The target is a DUF2769 domain-containing protein: MGSVEKSKENLSKCICMKCPSYSFACKMKAMPKNVMSMMKGDISKVEHMEGLFCSFGISKCITEEKGCICGDCKVYKENNLTNSYYCLVENGK

The starting design is an 86-residue minibinder: SAPHGLFLFAKIVNGEEISVEEKKIAFYETKELIKEFYKYDPKPEFKEAIKMADELYQLAKEGASLKELKEKFKILIEMLDEIANQ

Predicted complex (target, then binder):
């Protein structure tokens, strides 16, 4: 479990889907699976999602650094995060 | 923008209250997202997904039950998963 809570509030604030590093191909493959996970009701028990990477860990799809917007994210700010590319590097860099 | 619709619908299926207007927005934005998927990868199966999103939108406008909306939304999401990962 990362330092950022696995919660619906954090998911609703998350902007990973708008990130230039989150390719459209990865979004297409991930988005239905992410929604299926959210439909299960207890997000704290979900092992992984392809979003909120500062909580769920590195992506299984994203591979390239094409810019990072973590600093603009409310979840990032509220949790006093300081790194970038949480989608690519465990605990960011 | 488009992902907001999917997150609003997740609130519905988890039993959270949202307004009829929020339901309409959720399904409209979901439909727009599927159109973006089709534009990016023009598989004909996305057209069937768009039709199902239209049906969900109409049901939401008519005030359909949460159970009915949840059942149809689940079918739509499973369809999108299959198309995107075929």

The site is mostly helical and rich in methionine. Binder helix 1 lies against target Met31, Val35, Met38 and Met39, helices 2 and 3 cover the patch around target Phe24 and Met28, and helix 4 runs along target Pro32, Val35, Met36 and Met39. Binder Glu16 and Asp81 form salt bridges with target Lys8 and Lys33, respectively. Every structure, gain, loss and neutral effect here is computed rather than measured. Each mutant is made from and compared with the baseline, the best design so far.

What does L6M/F37Y/Y40R do to the starting design?

Prediction: The mutant is expected to be a weaker binder. Binder Leu6 rests on target Met31 and Val35, whereas Met6 shifts to target Asn34 and Met38. Binder Tyr37 keeps the contacts of Phe37, but Arg40 loses target Ala25 and Met28. Although binder Phe9 and Ile77 now reach target Met31, this apparently does not compensate. No single substitution can be blamed from this mutant alone.

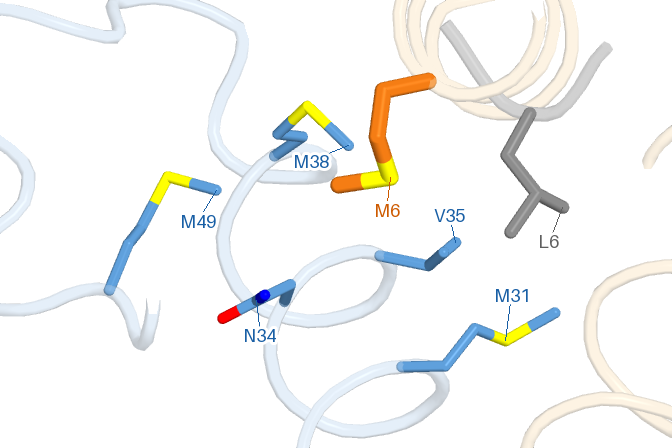
L6M, with the old side chain in gray, the new one in orange, and target Met31, Asn34, Val35, Met38 and Met49 in blue. Here and below, any dashes link polar atoms that lie close in one sampled model; the description keeps to bonds found in a majority of the models.

What happens with Y40R alone?

Prediction: It is predicted to destabilize the complex. Binder Tyr40, in helix 2, covers target Phe24, Ala25 and Met28, while arginine retains only Phe24. A flat ring probably fits this nonpolar patch better than a flexible, charged chain.

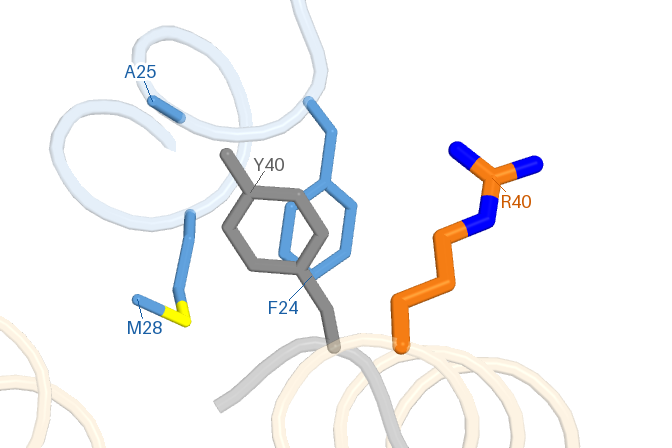
Y40R beside target Phe24, Ala25 and Met28.

How does E36D/D41T/E78D compare with the baseline?

Prediction: Predicted binding is greatly reduced. Shortening binder Glu36 in helix 2 nearly removes its contact with target Phe24. Binder Thr41, in a loop, meets target Met28 as Asp41 does, and binder position 78 only grazes target Met36 with either side chain. These modest contact changes do not explain so large a loss.

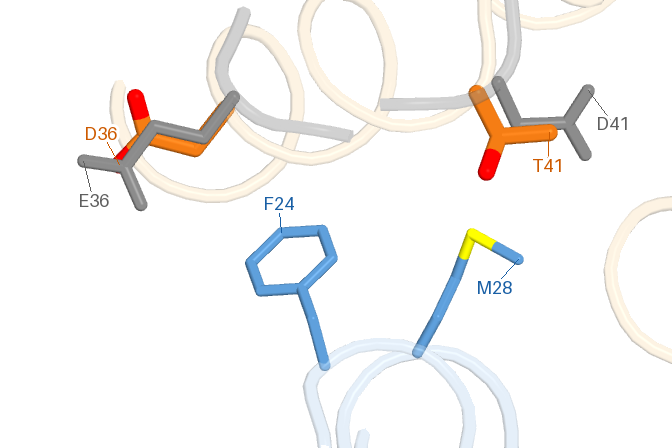
D41T and E36D with target Phe24 and Met28.

What is the effect of V13L, in helix 1?

Prediction: The predicted effect is negative. Both side chains lie against target Met39, so the contacts offer no clear cause. Leucine is longer and branches farther from the backbone, a shape that may fit less comfortably here.

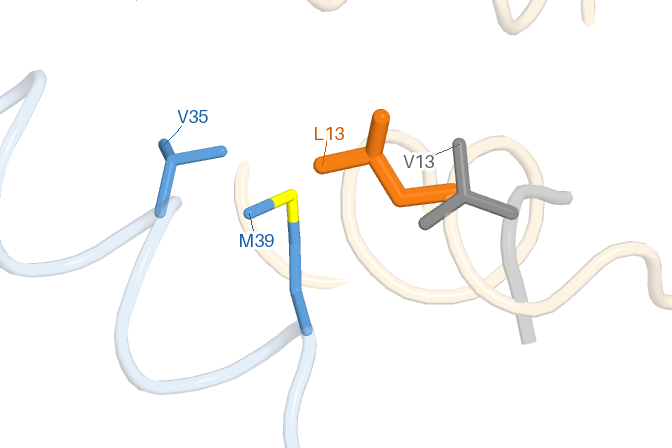
V13L near target Val35 and Met39, with the old binder laid onto the new pose.

How does the complex respond to I77A, in helix 4?

Prediction: The substitution is predicted to destabilize it severely. Binder Ile77 sits among target Pro32, Val35 and Met36, and with alanine no reliable bound arrangement emerges. A lone methyl group probably leaves a gap in the hydrophobic middle of the interface.

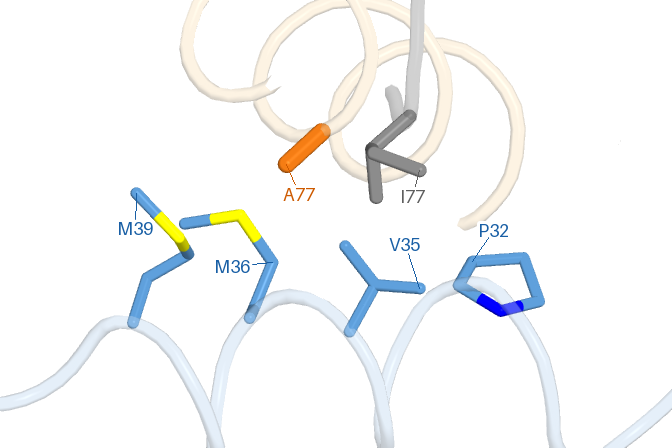
I77A with target Pro32, Val35, Met36 and Met39.

What follows from F37M/Y40K/E68Y?

Prediction: This mutant is expected to be a much weaker binder. Binder Met37 keeps target Met28 but loses Phe24, while binder Lys40 keeps target Phe24 but loses Ala25 and Met28. Binder position 68 has no lasting contact before or after. Removing both rings from this patch is a plausible cause, despite new contacts from binder Val13 to target Met38 and from binder Ile77 to target Met31.

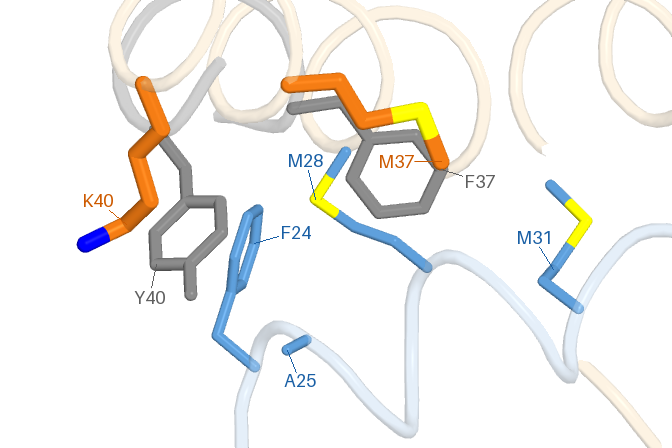
F37M and Y40K beside target Phe24, Ala25, Met28 and Met31.

What does A84I do near the end of helix 4?

Prediction: It is predicted to stabilize the complex. Binder Ala84 hardly reaches target Met28 and Lys29, whereas isoleucine settles against both and against target Pro32. Binder Asn85 also gains target Lys33, though binder Leu80 loses target Pro32. The larger hydrophobic side chain probably fills space that alanine leaves open. A84I is carried forward into the baseline.

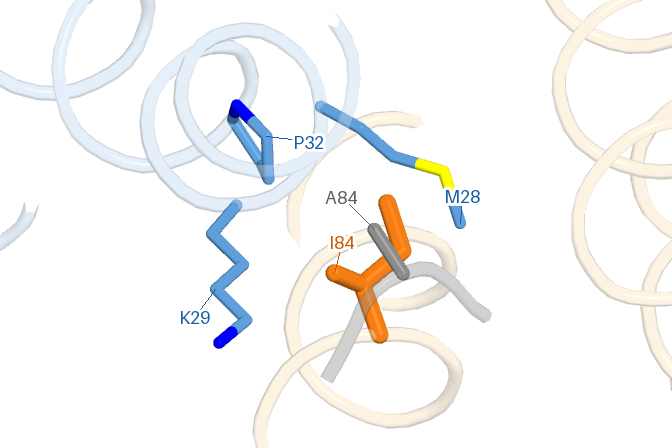
A84I with target Met28, Lys29 and Pro32.

How does N14L/E36Q/E78W fare?

Prediction: Predicted binding is essentially unchanged. In the binder, Leu14 turns a glancing loop contact with target Lys8 into a firmer one, Trp78 does the same with target Met36, and Gln36 stays on target Phe24. Added contact need not bring a net benefit, and opposing effects could be cancelling. The baseline stays as it is.

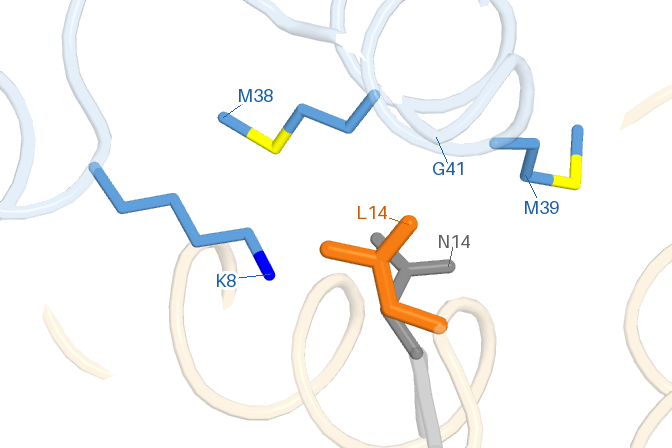
N14L near target Lys8, Met38, Met39 and Gly41.

What is the outcome of F46N/F73L/K74H?

Prediction: The predicted effect is strongly negative. In the baseline, binder Phe46 in helix 3 touches target Met28. In helix 4, binder Phe73 covers target Val35 and Met39, and binder Lys74 also meets Met39. The mutant cannot be placed on the target with confidence, so its contacts are unknown. Losing the phenylalanines may harm both the interface and the binder's own packing, but the substitutions cannot be separated.

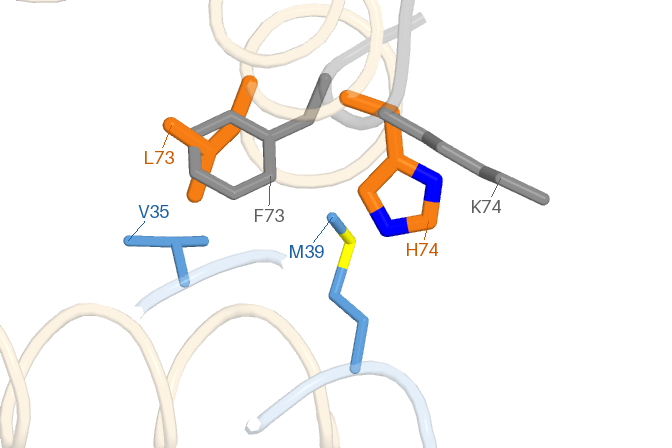
F73L and K74H with target Val35 and Met39.

What happens when F37N is made in helix 2?

Prediction: Predicted binding is reduced. Binder Phe37 spans target Phe24, Met28 and Met31 in this baseline, and asparagine no longer reaches Met31. Nearby, binder Leu33, Tyr40 and Phe46 lose target Met31, Phe24 and Met28, respectively. This suggests that the phenyl ring supports a whole hydrophobic cluster, which a small polar amide cannot do.

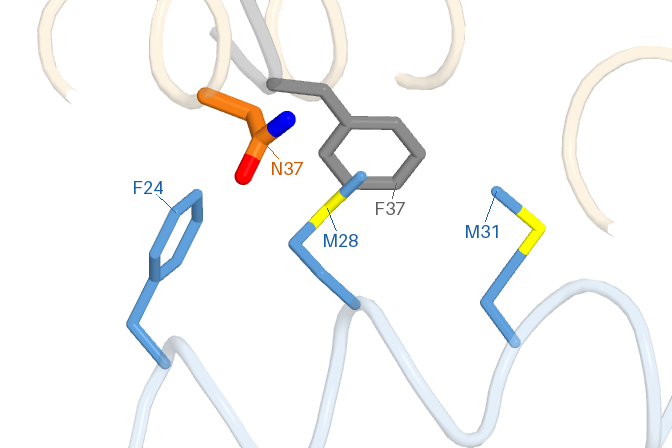
F37N beside target Phe24, Met28 and Met31.

What does P3F/F7Y/K11L, all in helix 1, do to binding?

Prediction: The mutant is expected to be a stronger binder. Binder Pro3 and Lys11 have no persistent target contact, and Phe7 only brushes target Met38 in the baseline. The new Phe3 lies against target Met17, Phe24, Lys27, Met28 and Met31. Binder Tyr7 contacts target Met17, Met31, Asn34, Val35 and Met38, and hydrogen-bonds to Asn34. Binder Leu11 meets target Lys8, Leu11, Ser12 and Met38, with a backbone hydrogen bond to Lys8.

Elsewhere, binder Asn14 gains a hydrogen bond to the backbone of target Met39, while binder Leu33 and Asn85 lose target Met31 and Lys33, respectively. Flexible methionines mould well around aromatic rings, so broader nonpolar burial probably contributes, though the credit belongs to the set. All three substitutions join A84I in the baseline.

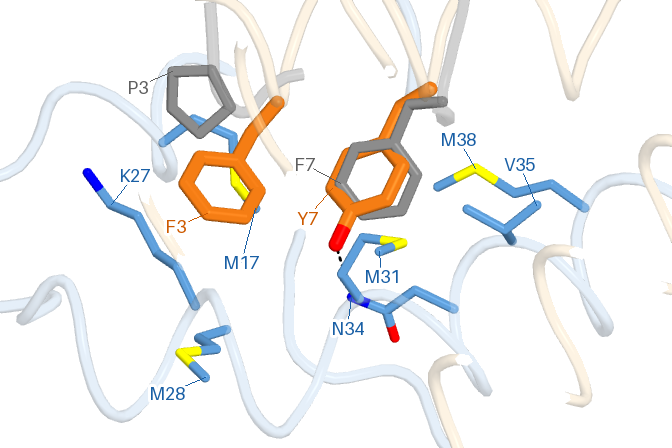
F7Y and P3F with target Met17, Lys27, Met28, Met31, Asn34, Val35 and Met38.

How does E36P/F37L/L80P affect the complex?

Prediction: It is predicted to destabilize the complex greatly. In the baseline, binder Glu36 skims target Phe24, binder Phe37 covers target Phe24, Met28 and Met31, and binder Leu80 touches Met31. The mutant yields no dependable binding geometry. Proline lacks the backbone amide hydrogen that a helix needs, so helices 2 and 4 may be distorted, in addition to the loss of the Phe37 ring.

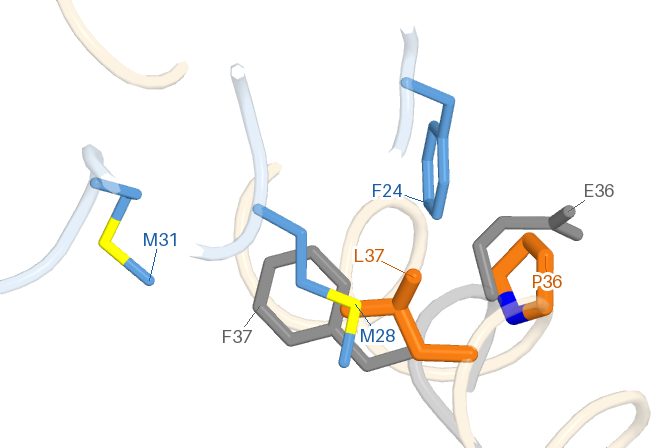
F37L and E36P near target Phe24, Met28 and Met31, with the mutant laid onto the earlier design's pose.

What is the effect of H4N, early in helix 1?

Prediction: The predicted effect is neutral. Binder His4 has no stable partner on the target, and asparagine only just reaches target Met17. This position seems peripheral, and the substitution is not kept.

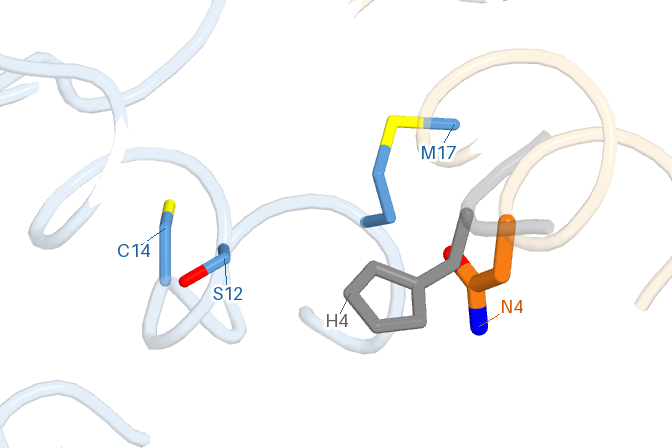
H4N near target Ser12, Cys14 and Met17.

What about the combination H4N/Y40H/E78Q?

Prediction: Predicted binding is about the same, so the baseline stands. Binder His40 preserves the tyrosine's contacts with target Phe24, Ala25 and Met28. Binder Asn4 makes no lasting contact, Gln78 loosens from target Met36, and Phe3 loses target Met28. Histidine covers the patch where arginine and lysine do not, which supports the inference that position 40 favors a ring.

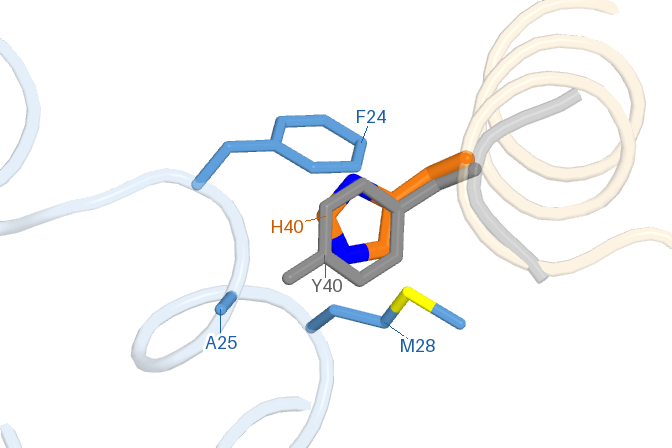
Y40H beside target Phe24, Ala25 and Met28.

How does V13I compare with the baseline?

Prediction: The mutant is expected to bind about equally well. Isoleucine keeps valine's contact with target Met39, while binder His4 gains target Met17 and binder Leu11 loses target Ser12. Unlike leucine, both valine and isoleucine branch at the beta carbon, which may be why this exchange is tolerated. Val13 is retained.

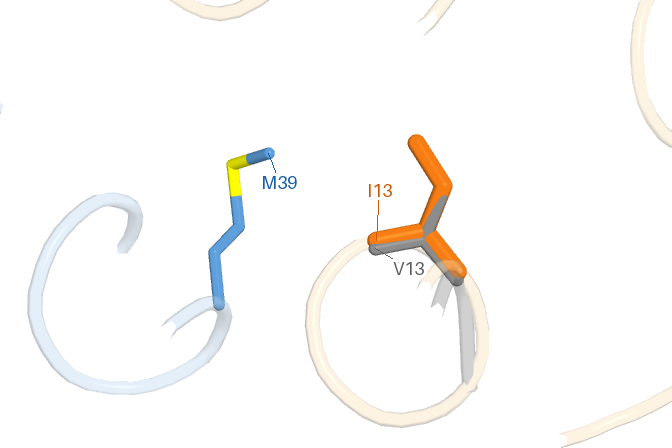
V13I with target Met39.

What happens with L11M in the binder?

Prediction: There is no appreciable change in predicted binding. Methionine keeps the backbone hydrogen bond to target Lys8 and the contacts with target Leu11 and Met38, but no longer rests against target Lys8 and Ser12. Either hydrophobic side chain appears adequate, and leucine stays in the baseline.

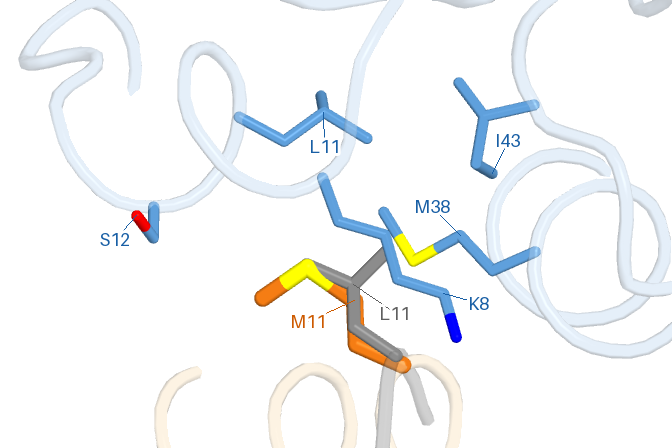
Binder L11M among target Lys8, Leu11, Ser12, Met38 and Ile43.

What does Y7M/F73E/L80Q do?

Prediction: Predicted binding is sharply reduced. The substitutions replace binder Tyr7, with its broad packing and hydrogen bond to target Asn34, binder Phe73, which covers target Val35 and Met39, and binder Leu80, which touches target Met31. The mutant's placement is too uncertain to assign new contacts. Burying a glutamate against nonpolar residues is probably costly, but any of the three could contribute.

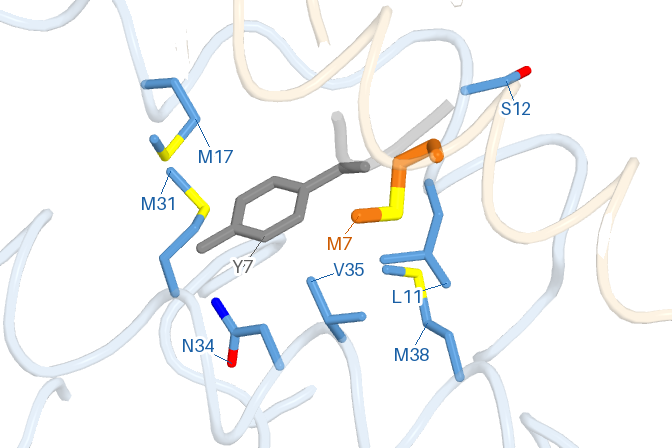
Y7M with target Leu11, Ser12, Met17, Met31, Asn34, Val35 and Met38.

The best design overall carries P3F/F7Y/K11L/A84I. Its interface is modelled with confidence, and it is expected to be a much stronger binder than the starting design.

Its sequence is: SAFHGLYLFALIVNGEEISVEEKKIAFYETKELIKEFYKYDPKPEFKEAIKMADELYQLAKEGASLKELKEKFKILIEMLDEIINQ

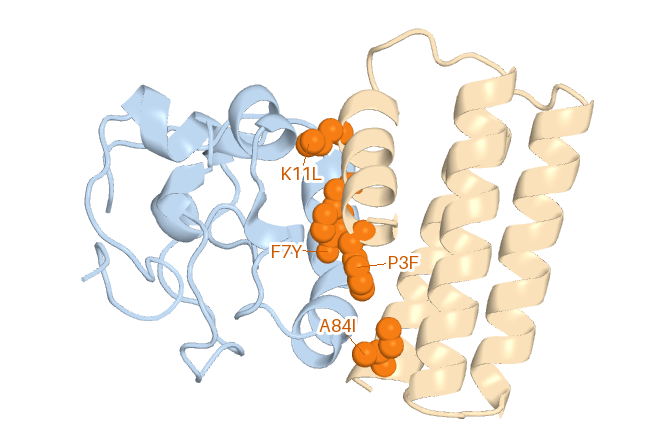
The final complex, with the target in pale blue, the binder in pale orange, and the side chains of P3F/F7Y/K11L/A84I as orange spheres.

The predictions favor a binder that covers this target's methionine-rich face with aromatic and aliphatic side chains. On binder helix 1, Phe3, Tyr7 and Leu11 together extend the interface to target Met17, Leu11 and Ser12 and add a hydrogen bond to target Asn34. Methionine also serves at binder position 11, and valine or isoleucine suits position 13. Around target Phe24 and Met28, the favored binder residues are Phe37 and a ring at position 40, tyrosine or apparently histidine, with Phe46 alongside. Helix 4 does best with bulky hydrophobic residues at positions 77 and 84, isoleucine in both cases, while binder Phe73 covers target Val35 and Met39 and binder Asp81 pairs with target Lys33. Binder positions 4 and 78 appear more permissive.

The predictions argue against alanine at binder position 77, a small polar residue at 37, a long positive chain at 40 and leucine at 13. With less certainty, because the evidence comes from combined substitutions, they also disfavor prolines within helices 2 and 4, the set E36D/D41T/E78D, and smaller or polar replacements for binder Phe46, Phe73 and Leu80.